The target is phosphoribosylpyrophosphate synthetase from Flavobacteriaceae, possibly a single domain of it. The binding site spans several strands and their neighboring loops, where hydrophobic side chains lie among polar and acidic ones.

Target sequence: MNYDTLSEAVTDLQKRGYIEDHNLQSDCIECKSLDYKMYIDQFEIDEMHRFEGASNPDDSSILFAISSDSFKLKGLLVDAYGAYADPLNIEMIQKLKYKALS

The starting design is a 75-residue helical minibinder: QSLSQSSKTLLAILMAIFAVKNGEDDDAVEEALEFAKRFGNPKSMKKILKHLSKSKSGKPTRKLVALFRKVIKKQ

Modelled complex:
């Protein structure tokens, strides 16, 4: 675990070349500024970082550092979802967080 | 229409991909995929599997595809 906050991670990853910003869609990730979509076979996940809300774990955010040889780019994917998130999503995230981080 | 609901399916699958890459056991990965199936749209799940199957071959990728197919067939 290398970062205390999402902002710290984003800043450091951008310095390491993860410049493009992506949005999560139902079956792909999207960069609106450069008008492209990438499907799961078109990128790799280099790093995954999780950040809990200060007073409420349901305000968790997750950050992926991704790279694509075919698109010749590196970028970030952030998904922050709050108190209305499905409780089972939180349970799944905790299971993978425990195993992936340990 | 809610992106938060349907995008959680892809989110769970991305976490499963990272877990496989880092050597997590099959049971943990399968549980994550079962979770994605429970809350995902079946068309989105199959479309994601189709794209994943086109990925460059590697032991982690083939393992993930096999587990993914197993989870989908349980329906």
């Amino acid at each position: 675990m290398n970062y205390d906050t999402l902002s710290e991670a984003v800043t450091d990853l951008q310095k390491r070349g993860y410049i493009e910003d992506h949005n999560l869609q139902s079956d792909c990730i999207e960069c609106k500024s450069l008008d492209y979509k990438m499907y799961i076979d078109q990128f790799e996940i280099d790093e995954m970082h999780r950040f809990e809300g200060a007073s409420n774990p349901d305000d968790s955010s997750i950050l992926f550092a991704i790279s694509s040889d075919s698109f010749k780019l590196k970028g970030l994917l952030v998904d922050a979802y709050g108190a209305y998130a499905d409780p089972l999503n939180i349970e799944m995230i905790q299971k993978l967080k425990y195993k992936a981080l340990s | 229409q809610s992106l938060s609901q349907s995008s959680k399916t892809l989110l769970a699958i991305l976490m499963a991909i990272f877990a496989v890459k880092n050597g997590e056991d099959d049971d943990a990965v399968e549980e994550a995929l079962e979770f994605a199936k429970r809350f995902g749209n079946p068309k989105s799940m199959k479309k994601i599997l189709k794209h994943l199957s086109k990925s460059k071959s590697g032991k982690p990728t083939r393992k993930l595809v096999a587990l993914f197919r197993k989870v989908i067939k349980k329906q």

Nothing here has been assayed; all structures and effects on binding are computed. Each trial edits the incumbent, the best design at that point, and is compared with it.

## Trial 1

L10S+F18H is modeled first, and it appears to impair binding severely. Both positions lie in binder helix 1, where Leu10 rests against target Leu24, Asp27 and Cys28, and Phe18 against target Ile45, Glu47 and Met48. The variant cannot be placed reliably, plausibly because smaller, more polar side chains cover these surfaces poorly.

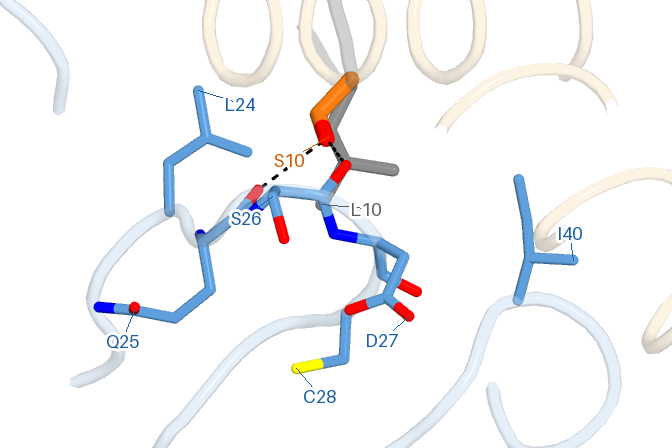
L10S near target Leu24, Asp27 and Cys28, with the old side chain gray, the new one orange and target residues blue. These views use one predicted model apiece and draw its polar contacts as dashes; the discussion ignores those that don't recur across predictions.

## Trial 2

Against the target, the L14V+M15L form is predicted to perform far worse than the incumbent. In helix 1, binder Leu14 meets target Ile40, Phe43, Ile45 and Phe64, while binder Met15 reaches target Ile62, Ile93 and Leu96. No dependable pose emerges. Both replacements are hydrophobic, so reach or shape may be the problem.

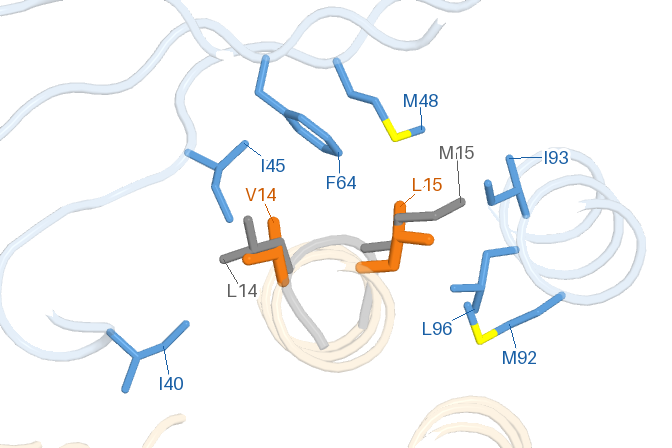
L14V+M15L near target Ile40, Ile45, Phe64 and Ile93.

## Trial 3

Following S7Q+M15I, the modeled complex is more stable. In helix 1, the longer Gln7 keeps serine's contact with target Leu24 and adds a hydrogen bond to its backbone. Binder Ile15 retains target Ile62 and Ile93, trading Leu96 for Met92. Either edit could outweigh binder Glu24's lost contacts with target Lys99 and Ala100. Both carry forward.

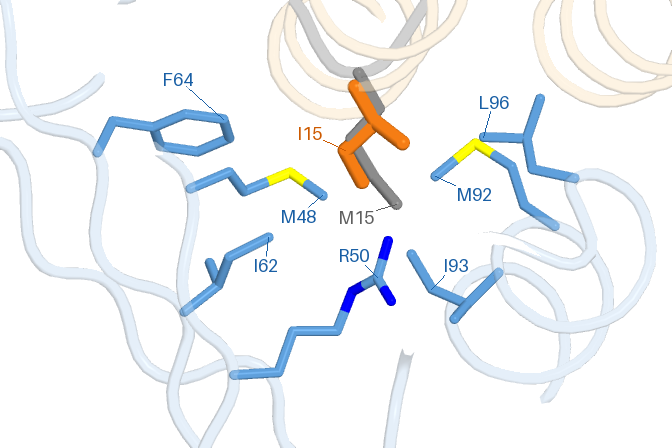
M15I near target Ile62, Met92, Ile93 and Leu96.

## Trial 4

The computed verdict on L11A+L14F is reduced binding. In helix 1, Phe14 keeps leucine's partners and adds target Leu24, Ile29 and Leu77. However, binder Leu11 lay against target Ile62 and Phe64, whereas alanine only grazes Leu24 and Phe64. Binder Ile15 also loses target Ile62. The gap left by alanine may cost more than the ring gains.

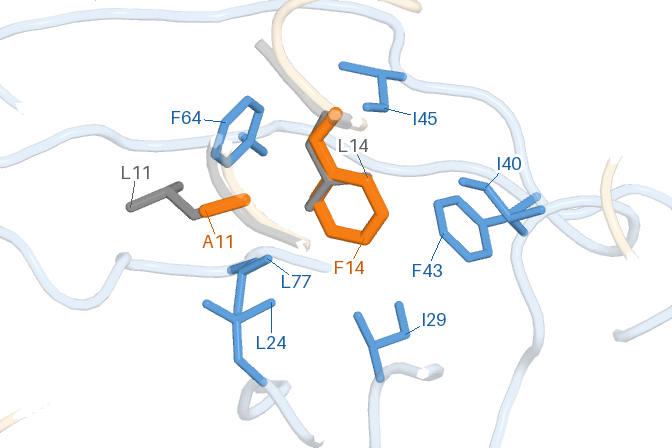
L11A+L14F near target Leu24, Ile29, Phe64 and Leu77.

## Trial 5

E24Q+H51S appears inconsequential for predicted binding. Binder loop residue 24 goes from brushing the target to lying against its Lys99 and Ala100. In helix 3, the short Ser51 gives up histidine's contact with target Tyr39. Gains and losses may cancel, and the incumbent stays.

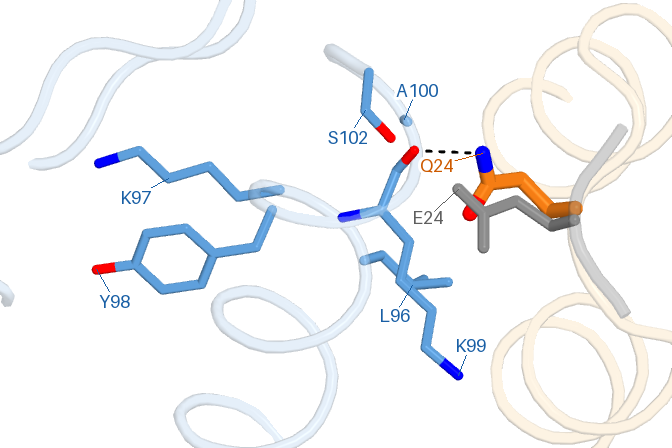
E24Q near target Tyr98, Lys99 and Ala100.

## Trial 6

Modeled next is F39G+H51R, which appears to leave binding essentially unaffected. Binder Arg51 keeps target Tyr39 and adds a salt bridge to target Asp41. Neither phenylalanine nor glycine at binder position 39 holds a steady contact, but glycine could loosen helix 2 and offset the bridge. Neither edit is retained.

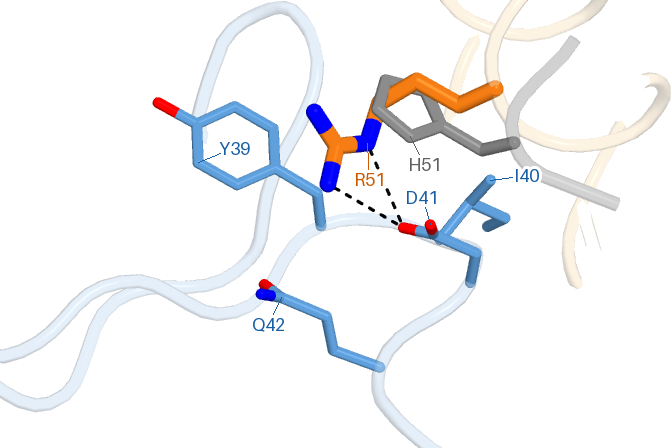
H51R near target Tyr39 and Asp41.

## Trial 7

The Q7I+V29W form is expected to perform far worse than the incumbent. Isoleucine cannot make binder Gln7's side-chain hydrogen bond to the target Leu24 backbone. In helix 2, bulky tryptophan replaces a valine that only skims target Leu96. Either the lost bond or crowding could explain why no convincing pose is found.

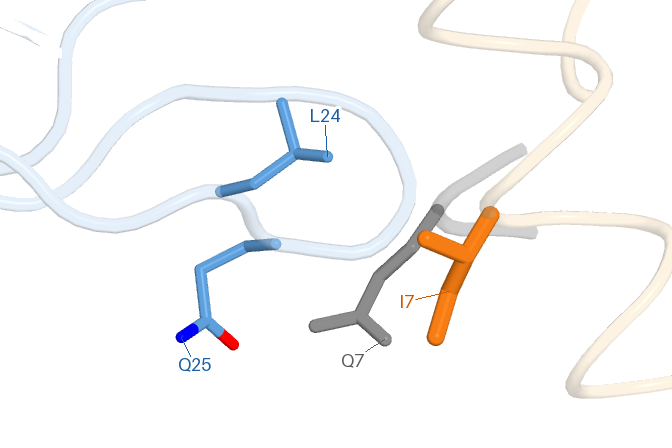
Q7I near target Leu24 and Gln25, with the variant laid onto the earlier design's pose.

## Trial 8

With S6N+F18R, the predicted complex is much less stable. In helix 1, Ser6 touches target Ser26, and Phe18 covers target Ile45, Glu47, Met48 and Tyr98. The variant's placement is uncertain. Despite the nearby glutamate, this patch may prefer a nonpolar ring, which would also fit trial 1, though both trials include a second edit.

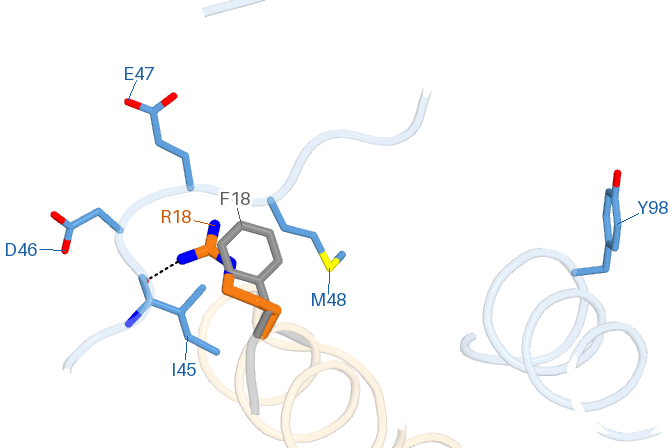
F18R near target Ile45, Glu47, Met48 and Tyr98.

## Trial 9

The modeled verdict on K8I+S44I is roughly unchanged binding. Position 8 in helix 1 has no steady partner before or after. In helix 3, Ile44 settles against target Ser26 and Asp27, where serine only brushed Ser26. These polar neighbors probably offer isoleucine little reward, and the incumbent stands.

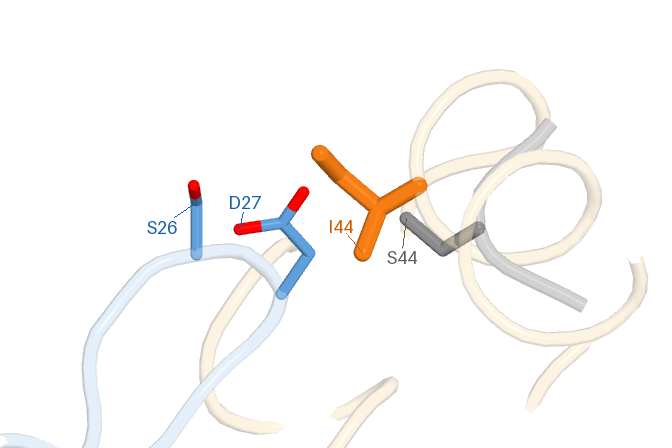
S44I near target Ser26 and Asp27.

## Trial 10

L14E+N22I appears highly detrimental to predicted binding. Asn22 in helix 1 has no stable target contact to lose, but binder Leu14 occupies the hydrophobic pocket around target Phe43, Ile45 and Phe64. The cost of burying a charge there is the likelier reason that no reliable pose results.

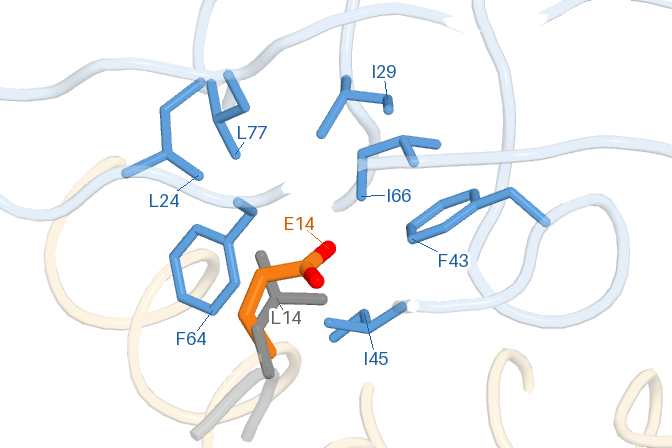
L14E near target Phe43, Ile45 and Phe64, with the variant laid onto the earlier design's pose.

## Trial 11

The model of L14F+F35L shows binding about the same. Binder Phe14 again adds target Leu24, Ile29 and Leu77, while position 35 in helix 2 switches from target Leu88 to Met92. The pocket seems to accept a ring, which points toward L11A as the liability in trial 4. The extra contacts bring no net gain, so the incumbent remains.

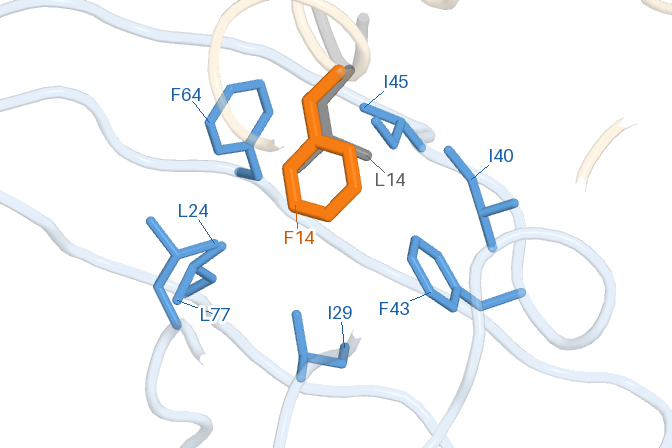
L14F near target Leu24, Ile29, Phe43 and Leu77.

## Trial 12

Against the target, the Q5R+H51R form is predicted to outperform the incumbent. Binder Arg51 again keeps target Tyr39 and bridges to Asp41, while position 5 in helix 1 has no lasting contact either way. The bridge is an attractive explanation, but it came with no net gain in trial 6, so the accompanying edit seems to matter. Both edits are kept.

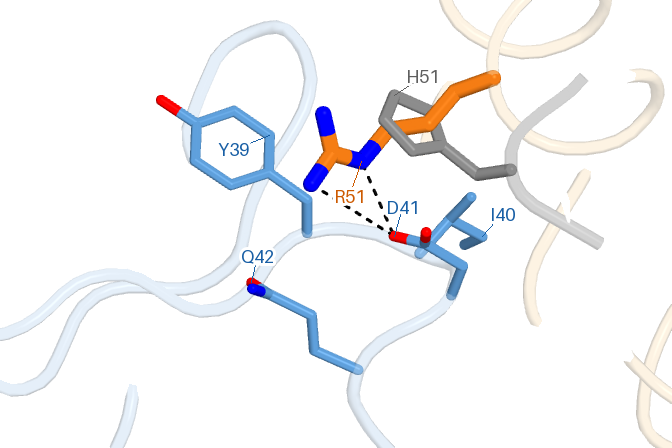
H51R beside target Tyr39, Ile40 and Asp41.

## Trial 13

Following N22Q+L52Y, the computed complex is more stable. Binder Gln22, like asparagine, has no steady partner, and Tyr52 in helix 3 meets target Ile40 just as leucine did. The pose shifts: binder Leu3 gains target Leu24 and Asp79, binder Gln7 gains target Gln25, and binder Phe35 leaves target Leu88. This reseating may explain what the edited residues' own contacts do not. Both edits carry forward.

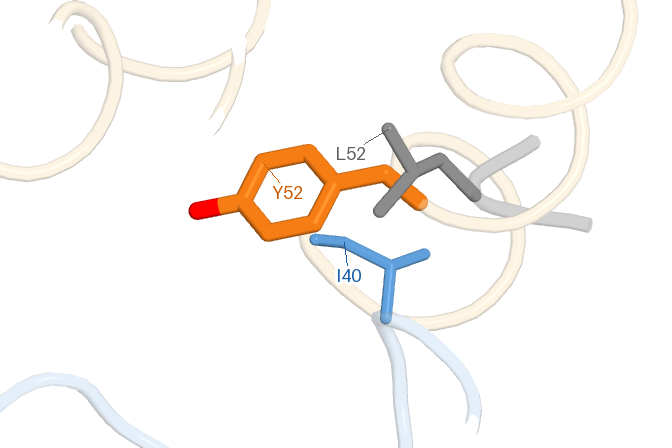
L52Y near target Ile40.

## Trial 14

The predicted verdict on R51Q+K56Q is greatly reduced binding. Binder Gln51 keeps target Tyr39 but loses Ile40, and its link to Asp41 becomes a hydrogen bond instead of a salt bridge. Binder loop residue 56 loses its bridge to target Glu44. The pose moves, and binder Ile15 leaves target Phe64 and Tyr81. The two charges may together help seat the binder.

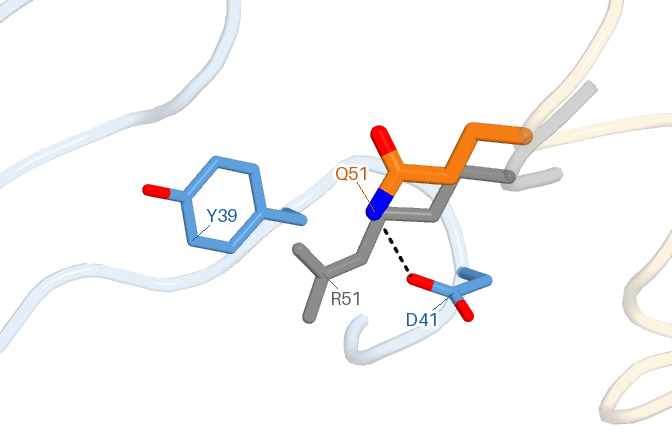
R51Q near target Tyr39 and Asp41, with the old binder laid onto the new pose.

## Trial 15

A28P+R51A appears strongly detrimental to modeled binding, and no trustworthy pose is found. Alanine can supply neither binder Arg51's bridge to target Asp41 nor its reach across Tyr39 and Ile40. Binder Ala28 only grazes target Arg50, but proline could distort helix 2. Either edit may be responsible.

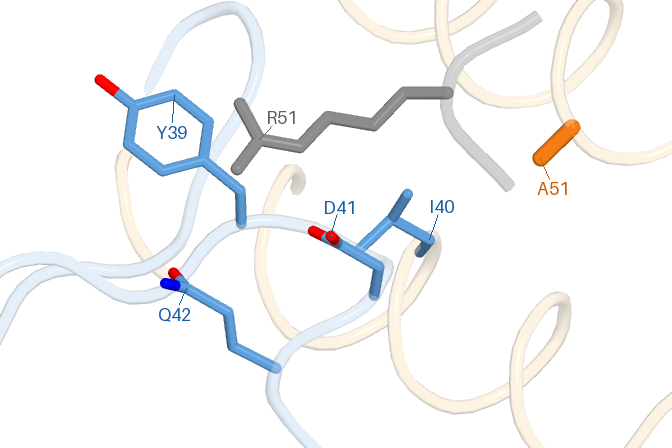
R51A near target Tyr39, Ile40 and Asp41, with the variant laid onto the earlier design's pose.

## Trial 16

Here L14E+R51Q is modeled, and it appears to impair binding heavily. It puts a charge at binder Leu14's hydrophobic pocket and removes the charge facing target Asp41. The variant has no well-defined pose, consistent with trials 10 and 14, although neither edit is tested alone.

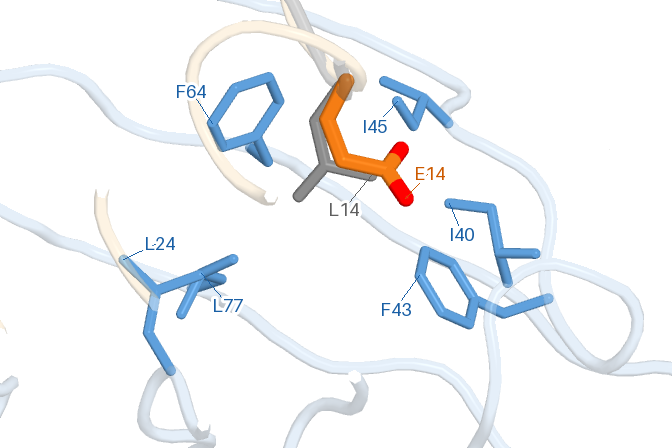
L14E near target Ile40, Phe43 and Phe64, with the variant laid onto the earlier design's pose.

## Trial 17

The L10G+I48P form is predicted to perform far worse than the incumbent. Binder Gly10 loses leucine's hold on target Asp27 and Cys28, merely skimming target Leu24 through Ser26. In helix 3, Pro48 keeps isoleucine's contacts with target Asp27 and Ile40. The pose shifts, and binder Gln7 loses its hydrogen bond. Both new residues disfavor helices, which may compound the lost packing.

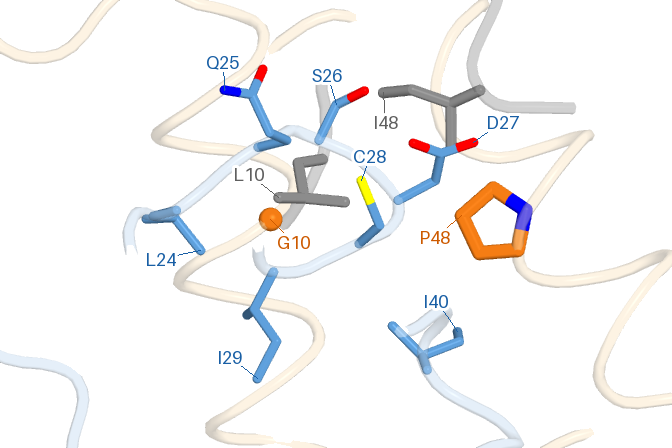
L10G+I48P near target Leu24, Asp27, Cys28 and Ile40.

## What the target wants

The best design overall comes from trial 13 and carries Q5R+S7Q+M15I+N22Q+H51R+L52Y. It is predicted to bind far better than the start, with a confidently modeled interface.

Final sequence: QSLSRSQKTLLAILIAIFAVKQGEDDDAVEEALEFAKRFGNPKSMKKILKRYSKSKSGKPTRKLVALFRKVIKKQ

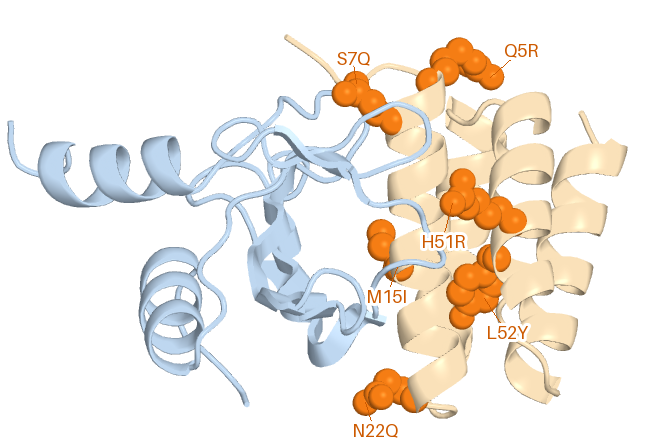
The final complex, with the target pale blue, the binder pale orange and side chains that differ from the start as orange spheres.

The predictions favor a hydrophobic face on binder helix 1: Leu10 against target Leu24 and Cys28, Leu11 against target Phe64 and Tyr81, Leu14 in the pocket around target Phe43, Ile15 against target Ile62, and Phe18 over target Ile45 and Met48. Phenylalanine seems tolerated at binder position 14.

Around that core, they favor glutamine at binder position 7 for the target Leu24 backbone, and positive side chains at binder positions 51 and 56 for target Asp41 and Glu44. Binder Ile48 and Tyr52 provide nonpolar cover for target Ile40.

They disfavor smaller or charged side chains in the core, proline or glycine within the contacting helices, and neutralizing the final salt bridges. Because every trial pairs two edits, these preferences for single positions remain inferences.